The target was the bacterial molecular chaperone Skp: MLAAAAWLLLLGWTAPGWTAQSVHIGVVDVQQVLNQSQRGKTIKQKLDQEMALRQKDLDARQQEVVKLQAELEKQAPVLSEQAKREKFEVIQRKGRDVRRMAEDANRDLDKRVGEAEMEVTREIFSVIQEYGKDQGYTIILTLERRTVAYNAAAVDITAEIIKRYDSKQK

The starting binder was a nanobody of 118 residues: DVQLVESGGGLVQPGGSLRLSCVASGFLFKYYLMGWVRQAPGKGLEWVSEITPLGGIDYADSVKGRFAISRDNAKNTLYLQMNRLKPEDTAVYYCARGEVSRRGFDYAGQGTQVTVSS

Co-folded model of the target and the binder:
């Protein structure tokens, strides 16, 4: 009777009030998720291939214009004024076409990059939200200089987010 | 989110040189038009230079031949090498991101002060 009562009194001293929830904080570098995820790598590979092809085509066309200019310069002493004007006009037209093609290529690239970044960013944030709920996070912050001045490596979950994102693709 | 952080400004004598840097984050830097604008004391914004993803470079007439824009895509960093500086180059220099369509820049940094004075 007295031994059992002593046991019950010891249990009564564990106050329930401050077994408060542990705070579980994560930090994610979204730029690193973009750069190192499979989807991010695939999009960059496609963009790099398109840029290289467009650059090669633009360079070849620009070199044609330069070559024609050099040829006209060599031939000028033996050409009529009409022949010089005709060749100059062709060269000027080709030069304008190259500039227009470069502008169009850059504009198309701007559109494609903007669309890809918007879509991938939306996907990454969805993954972050799902991961935080699944793993019991209190808050997950994106790594930005104005919002996260310091974080310990232990709270950095970027690698886990990349892994989760990659598992959801395809 | 898009962030652009400029550095490398300071006080320099006329004829001197400075190299400005801009570290970018929050976007795929390699694929964007990047540029520099400046604001002299009591003046509006002046476009200085830009560089496209496909290697096009352009300068304002006032700096052509003295300034050189470049980018290091591996470091997400934009540069402006400024040579033969004049008192008229005194300004806050802003790094900016934009589109080739020339609808203007859509993001700019906080700026770095360049002062050219004897």
């Amino acid at each position: 009777m007295l031994a059992a009562a002593a046991w019950l009194l010891l249990l009564g001293w564990t106050a329930p009030g401050w077994t408060a929830q542990s705070v579980h904080i994560g930090v994610v570098d979204v730029q690193q998720v973009l750069n190192q995820s499979q989807r991010g790598k695939t999009i960059k590979q496609k963009l790099d291939q398109e840029m290289a092809l467009r650059q090669k085509d633009l360079d070849a066309r620009q070199q044609e214009v330069v070559k024609l200019q050099a040829e006209l310069e060599k031939q000028a002493p033996v050409l009529s004024e009409q022949a010089k004007r005709e060749k100059f006009e062709v060269i000027q037209r080709k030069g304008r076409d190259v500039r227009r093609m470069a502008e169009d290529a850059n504009r198309d690239l701007d559109k494609r990059v903007g669309e890809a970044e918007m879509e991938v960013t939306r996907e990454i944030f969805s993954v972050i939200q799902e991961y935080g709920k699944d793993q019991g996070y209190t808050i997950i912050l994106t790594l930005e200089r104005r919002t996260v001045a310091y974080n310990a490596a232990a709270v950095d979950i970027t690698a886990e987010i990349i892994k989760r994102y990659d598992s959801k693709q395809k | 989110d898009v962030q652009l952080v400029e550095s490398g400004g300071g006080l320099v004598q006329p004829g001197g040189s400075l190299r400005l840097s801009c570290v970018a984050s929050g976007f795929l830097f390699k694929y964007y038009l990047m540029g520099w604008v400046r604001q002299a004391p009591g003046k509006g914004l002046e476009w200085v230079s830009e560089i496209t993803p496909l290697g096009g470079i352009d300068y304002a007439d006032s700096v052509k031949g003295r300034f050189a824009i470049s980018r290091d895509n591996a470091k997400n960093t934009l540069y402006l090498q400024m040579n033969r500086l004049k008192p008229e180059d005194t300004a806050v220099y802003y790094c900016a991101r934009g589109e080739v369509s020339r609808r203007g820049f859509d993001y700019a940094g906080q700026g770095t002060q360049v002062t050219v004075s004897s």

The site lay mostly on Skp's helices, where the nonpolar Leu47, Met51, Leu109 and Val113 sat among the charged Lys44, Asp48, Asp110 and Glu117. The nanobody, numbered sequentially here rather than by an antibody scheme, engaged it with all three binding loops. The first loop supplied Leu28, Lys30, Tyr31 and Tyr32, the second Pro53 and Leu54, and the third Glu99 and Val100. All structures and binding outcomes were computed predictions, not laboratory measurements. Each variant was made from the running best, initially the starting binder, and compared with it.

With Y31M and S101R, the binder was predicted to bind Skp less readily. Its Tyr31 had rested against the target's Leu47, Met51 and Val113 while hydrogen-bonding to Asp48, whereas its Ser101 had only grazed Asp110. The variant could not be placed reliably. Methionine lacks both the ring and the hydroxyl of tyrosine, a plausible cost, although the bulky arginine may also have contributed.

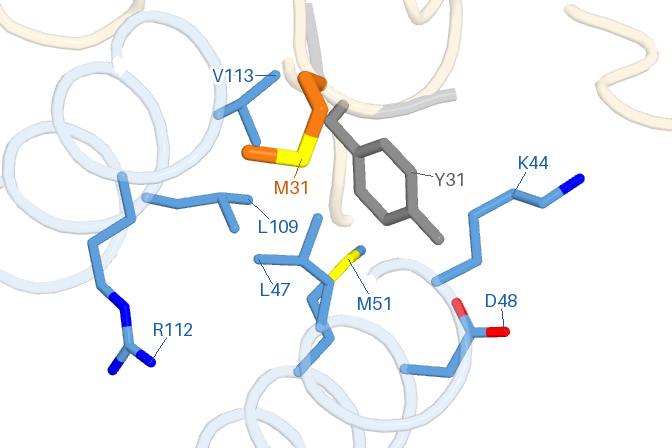
Y31M overlaid on the earlier pose near Skp's Leu47, Asp48, Met51 and Val113, with the old side chain gray, the new one orange and target residues blue. In every panel, a dashed line is a polar contact in that particular model; some don't hold up in repeat predictions, and the text doesn't count them.

The pair L54K and V100A seemed to hurt modelled binding. The binder's Leu54 had touched Skp's Met51, Ala105 and Asn106, and its Val100 had lain against Asn106 with a backbone hydrogen bond to Asp110. No dependable pose emerged. A charge in a largely nonpolar contact could explain the loss, as could the shorter side chain at position 100.

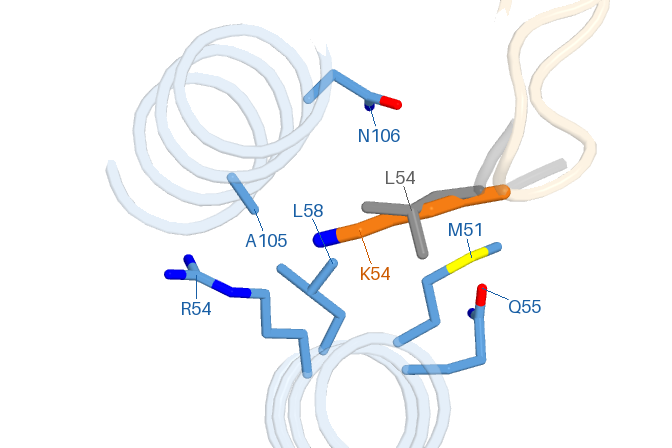
L54K overlaid on the earlier pose, beside Skp's Met51, Ala105 and Asn106.

Given L54S alone, the variant was expected to fall short of the running best in binding Skp. Its position on the target was uncertain, but the mutation isolated the binder's Leu54. Small, polar serine probably could not replace the surface that leucine had offered to Skp's Met51 and Ala105.

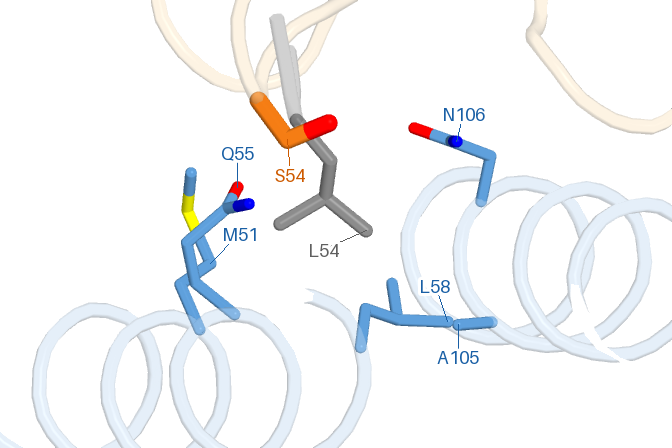
L54S overlaid on the earlier pose, near Skp's Met51, Gln55, Ala105 and Asn106.

If given L54T and V100T, the binder would likely bind worse, according to the prediction. Both hydrophobic side chains that had met Skp's Asn106 became polar, and no convincing pose remained. The result fitted a preference for leucine at binder position 54, without separating the two mutations.

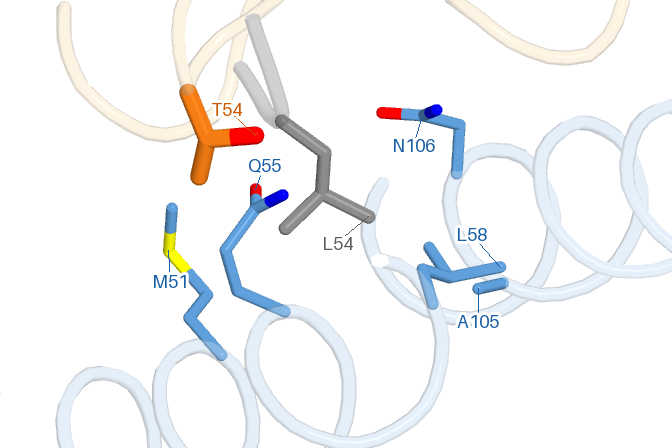
L54T overlaid on the earlier pose, with Skp's Met51, Leu58, Ala105 and Asn106.

Carrying Y31P and Y32H, the binder was predicted to bind less readily. Its Tyr31 had lain against Skp's Leu47, Met51 and Val113 with a hydrogen bond to Asp48, and its Tyr32 against Val113 and Glu117 with a hydrogen bond to the latter. The variant's placement was uncertain. The smaller side chains probably could not cover the same surface, and proline may also have distorted the first loop, but the loss could not be assigned to either mutation alone.

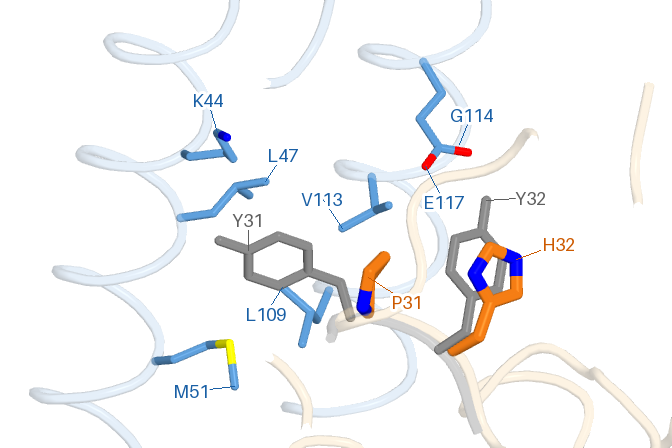
Y31P and Y32H overlaid on the earlier pose, near Skp's Leu47, Met51, Val113 and Glu117.

K30E seemed to help predicted binding. The binder's Lys30 had formed a salt bridge with Skp's Asp48, whereas Glu30 lay against Skp's Lys44 and paired with that residue instead. The helix offered both charges, and the lysine was apparently the better partner, perhaps because the binder's Tyr31 already engaged Asp48. Although the second loop lost packing against Skp's Ala105, Asn106 and Leu109, this variant became the running best.

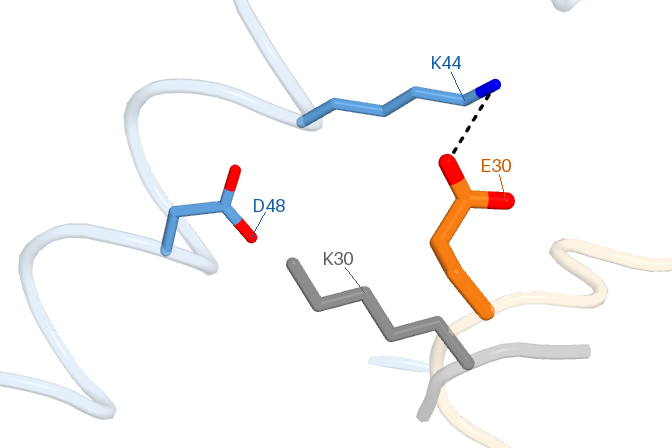
K30E beside Skp's Lys44 and Asp48.

Given P53G, the variant was expected to fall far behind the running best in binding. The binder's Pro53 had by now only brushed Skp's Met51, so direct contacts did not explain the loss or the lack of a reliable pose. Proline restricts the backbone and glycine frees it, which suggested that the second loop depended on that stiffness.

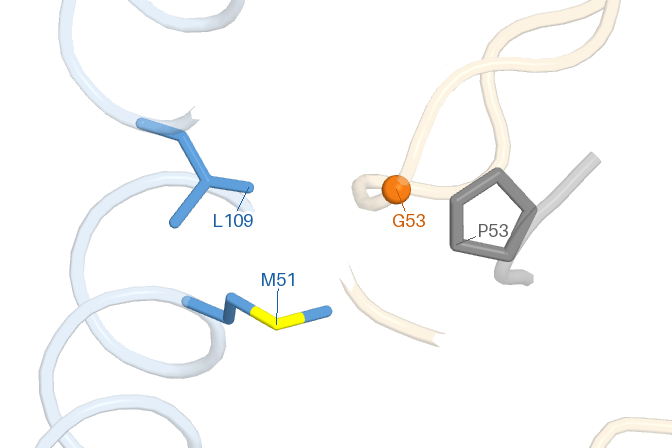
P53G near Skp's Met51 and Leu109.

If the binder received Y32K, it was expected to bind less well than the running best. Its Tyr32 had covered Skp's Val113 and Glu117 and hydrogen-bonded to the latter. Lys32 made a salt bridge with Glu117 but lost the packing. A complementary charge thus seemed a poor exchange for a side chain that served nonpolar and polar neighbours at once.

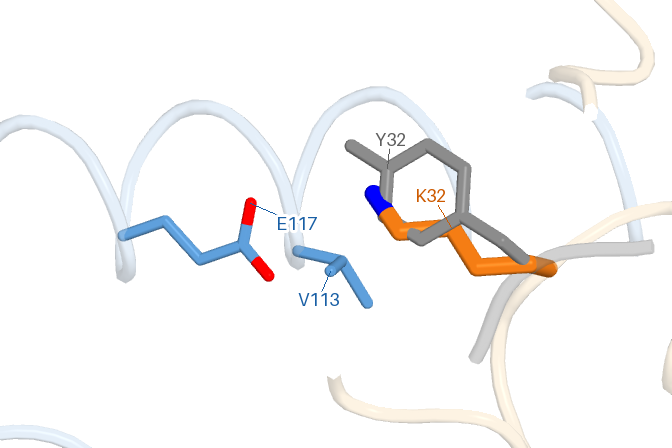
Y32K beside Skp's Val113 and Glu117.

With L28F and E99R together, the binder was predicted to bind more readily. Its Glu99 had sat close to the like charge of Skp's Asp110, and Arg99 turned that repulsion into a salt bridge. Its Leu28 had contacted Skp's Lys44, Val113 and Glu117, while Phe28, in a shifted pose, met Asn35 and Lys44. The binder also gained hydrogen bonds through Asp1, Gly26 and Tyr31, though Tyr32 lost packing. The charge reversal was an attractive explanation, but neither mutation was tested alone. Both were carried forward.

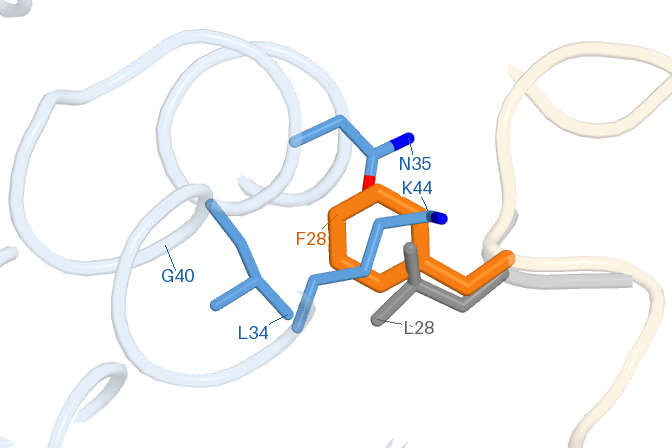
L28F near Skp's Leu34, Asn35 and Lys44, with the old binder overlaid on the new pose.

Y31R with S101T seemed to damage modelled binding greatly. The binder's Tyr31 had nestled among Skp's Lys44, Leu47, Met51 and Val113, with hydrogen bonds to Asp48 and the helix backbone, and its Ser101 had hydrogen-bonded to Asp110. No trustworthy pose was found. Arginine might in principle pair with Asp48, but probably fitted the nonpolar patch poorly. Threonine's extra methyl group could also have interfered.

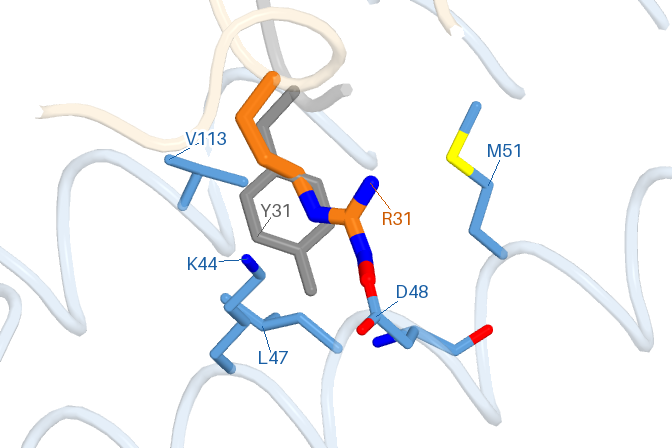
Y31R among Skp's Lys44, Leu47, Asp48, Met51 and Val113.

Given F28L and V100N, the variant was expected to surpass the running best in binding Skp. The restored Leu28 settled against Skp's Leu34, Val113 and Glu117 and regained its backbone hydrogen bond to Glu117. Where the binder's Val100 had simply leaned on Skp's Asn106 and Asp110, Asn100 made backbone hydrogen bonds to both and a side-chain bond to Asp110, suggesting that an amide suited this polar surface. The pose shifted again, bringing the framework residues Gln3 and Val5 against the Skp loop bearing Glu144 and Arg145. Both mutations entered the running best, with their separate shares unresolved.

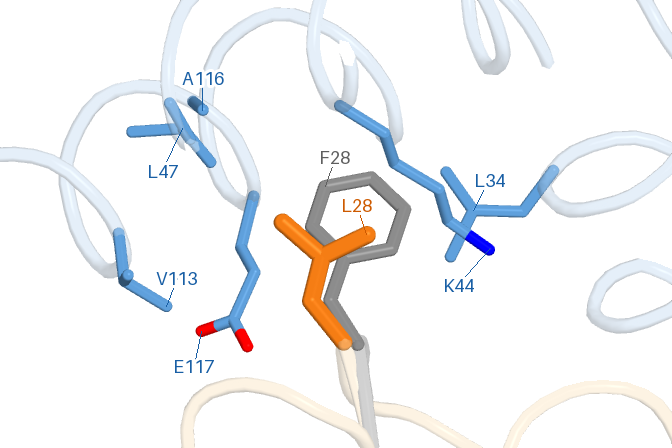
F28L near Skp's Leu34, Val113 and Glu117, with the old binder overlaid on the new pose.

If given Y31Q and R99Y, the binder was expected to bind far worse. Its Tyr31 had spanned the patch around Skp's Leu47 and Met51, and its Arg99 had rested against Asp110, by now without a salt bridge. The variant had no well-defined placement. Glutamine kept the ability to hydrogen-bond but gave up the ring, while tyrosine at position 99 removed a positive charge beside an acid. Either change could have been costly.

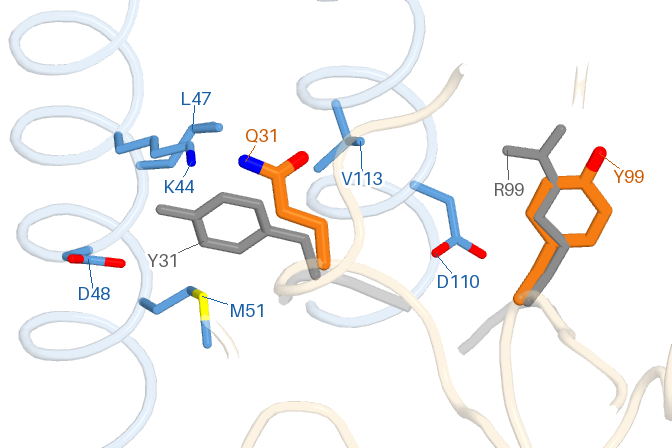
Y31Q and R99Y overlaid on the earlier pose, with Skp's Leu47, Asp48, Met51 and Asp110.

With G56L, the binder was predicted to bind less readily. Its Gly56 had made no lasting contact, whereas Leu56 reached the target's Arg99 and Glu103. The pose shifted, adding contacts between the binder's Thr52 and Skp's Asn106 but breaking those of the binder's Gln3 and Val5 with the target loop. The new packing apparently did not repay what the movement cost.

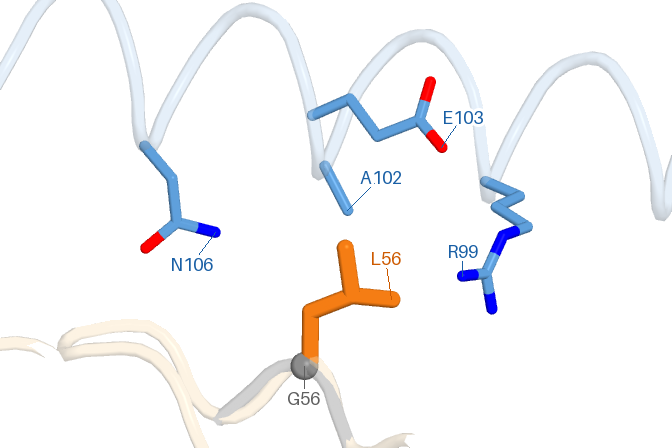
G56L near Skp's Arg99, Glu103 and Asn106, with the old binder overlaid on the new pose.

N100S with S101A appeared to weaken computed binding sharply. The binder's Asn100 and Ser101 had each held Skp's Asp110 through both backbone and side-chain hydrogen bonds. Ser100 retained only packing against Skp's Asn106, and Ala101 scarcely reached Arg107 and Asp110. Gains elsewhere, against Skp's Ala105 and Leu109, did not compensate, which pointed to the polar network as an important anchor.

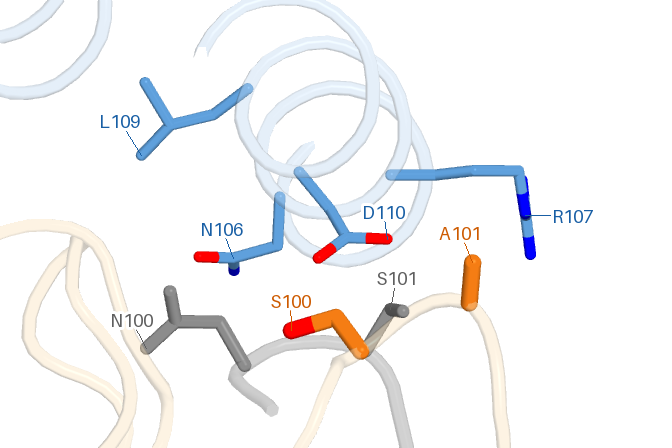
N100S and S101A beside Skp's Asn106, Arg107, Leu109 and Asp110.

Given E30I and Y31R, the variant was expected to fall far short of the running best in binding. Isoleucine could not keep the salt bridge from the binder's Glu30 to Skp's Lys44, arginine again displaced the extensively packed tyrosine, and no credible pose resulted. Every replacement of the binder's Tyr31 had accompanied a loss, although always alongside a second mutation.

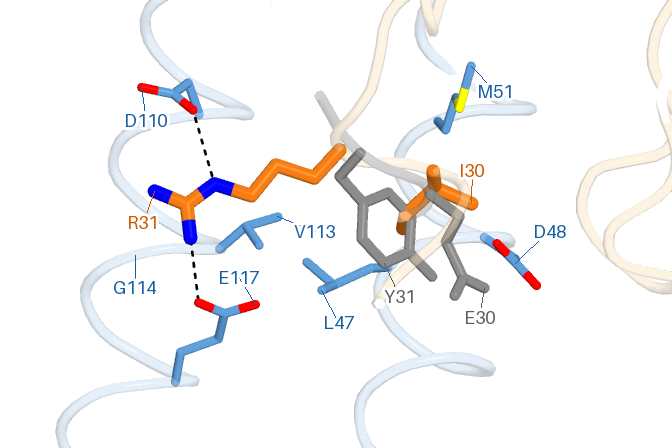
E30I and Y31R with Skp's Leu47, Asp48, Met51, Val113 and Glu117.

If the binder received F27I and L28N, it was predicted to bind worse. Its Phe27 had made a backbone hydrogen bond to Skp's Gln31, but Ile27 kept no stable contact. Asn28 hydrogen-bonded to Skp's Asn35, giving up leucine's contacts with Leu34, Val113 and Glu117. The pose moved, and the binder's Gln3 and Val5 lost their hold on the target loop. Lost nonpolar packing was a plausible cause, though the two mutations were not separated.

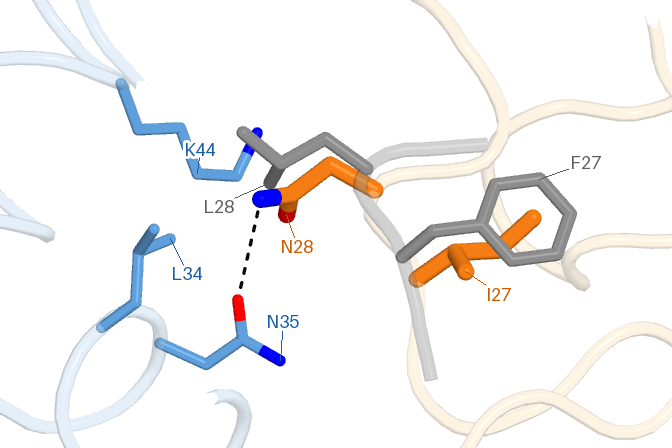
F27I and L28N near Skp's Leu34, Asn35 and Lys44, with the old binder overlaid on the new pose.

The best design overall carried K30E, E99R and V100N, with position 28 returned to leucine. It was predicted to bind far better than the starting binder, and its interface was modelled with moderate confidence. Its sequence was: DVQLVESGGGLVQPGGSLRLSCVASGFLFEYYLMGWVRQAPGKGLEWVSEITPLGGIDYADSVKGRFAISRDNAKNTLYLQMNRLKPEDTAVYYCARGRNSRRGFDYAGQGTQVTVSS

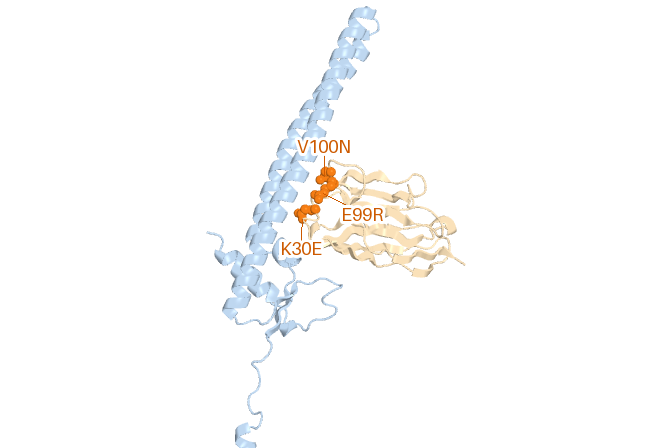
The final complex, with Skp pale blue, the binder pale orange and the side chains that differ from the start as orange spheres.

The predictions favored a binder whose first loop covered Skp's nonpolar patch while satisfying the charges around it. This meant leucine at position 28 against Skp's Leu34 and Val113, an acid at 30 facing Lys44, and tyrosines at 31 and 32 that combined ring packing with hydrogen bonds to Asp48 and Glu117. In the second loop they favored rigid Pro53, hydrophobic Leu54 and small Gly56. In the third, on evidence from paired mutations, they favored arginine at 99 and the hydrogen-bonding Asn100 and Ser101, gathered around Skp's Asp110. They disfavored replacing either tyrosine, loosening the proline, making position 54 polar, stripping the hydrogen bonds to Asp110, and adding contacts at the expense of the framework's hold on Skp's Glu144 and Arg145.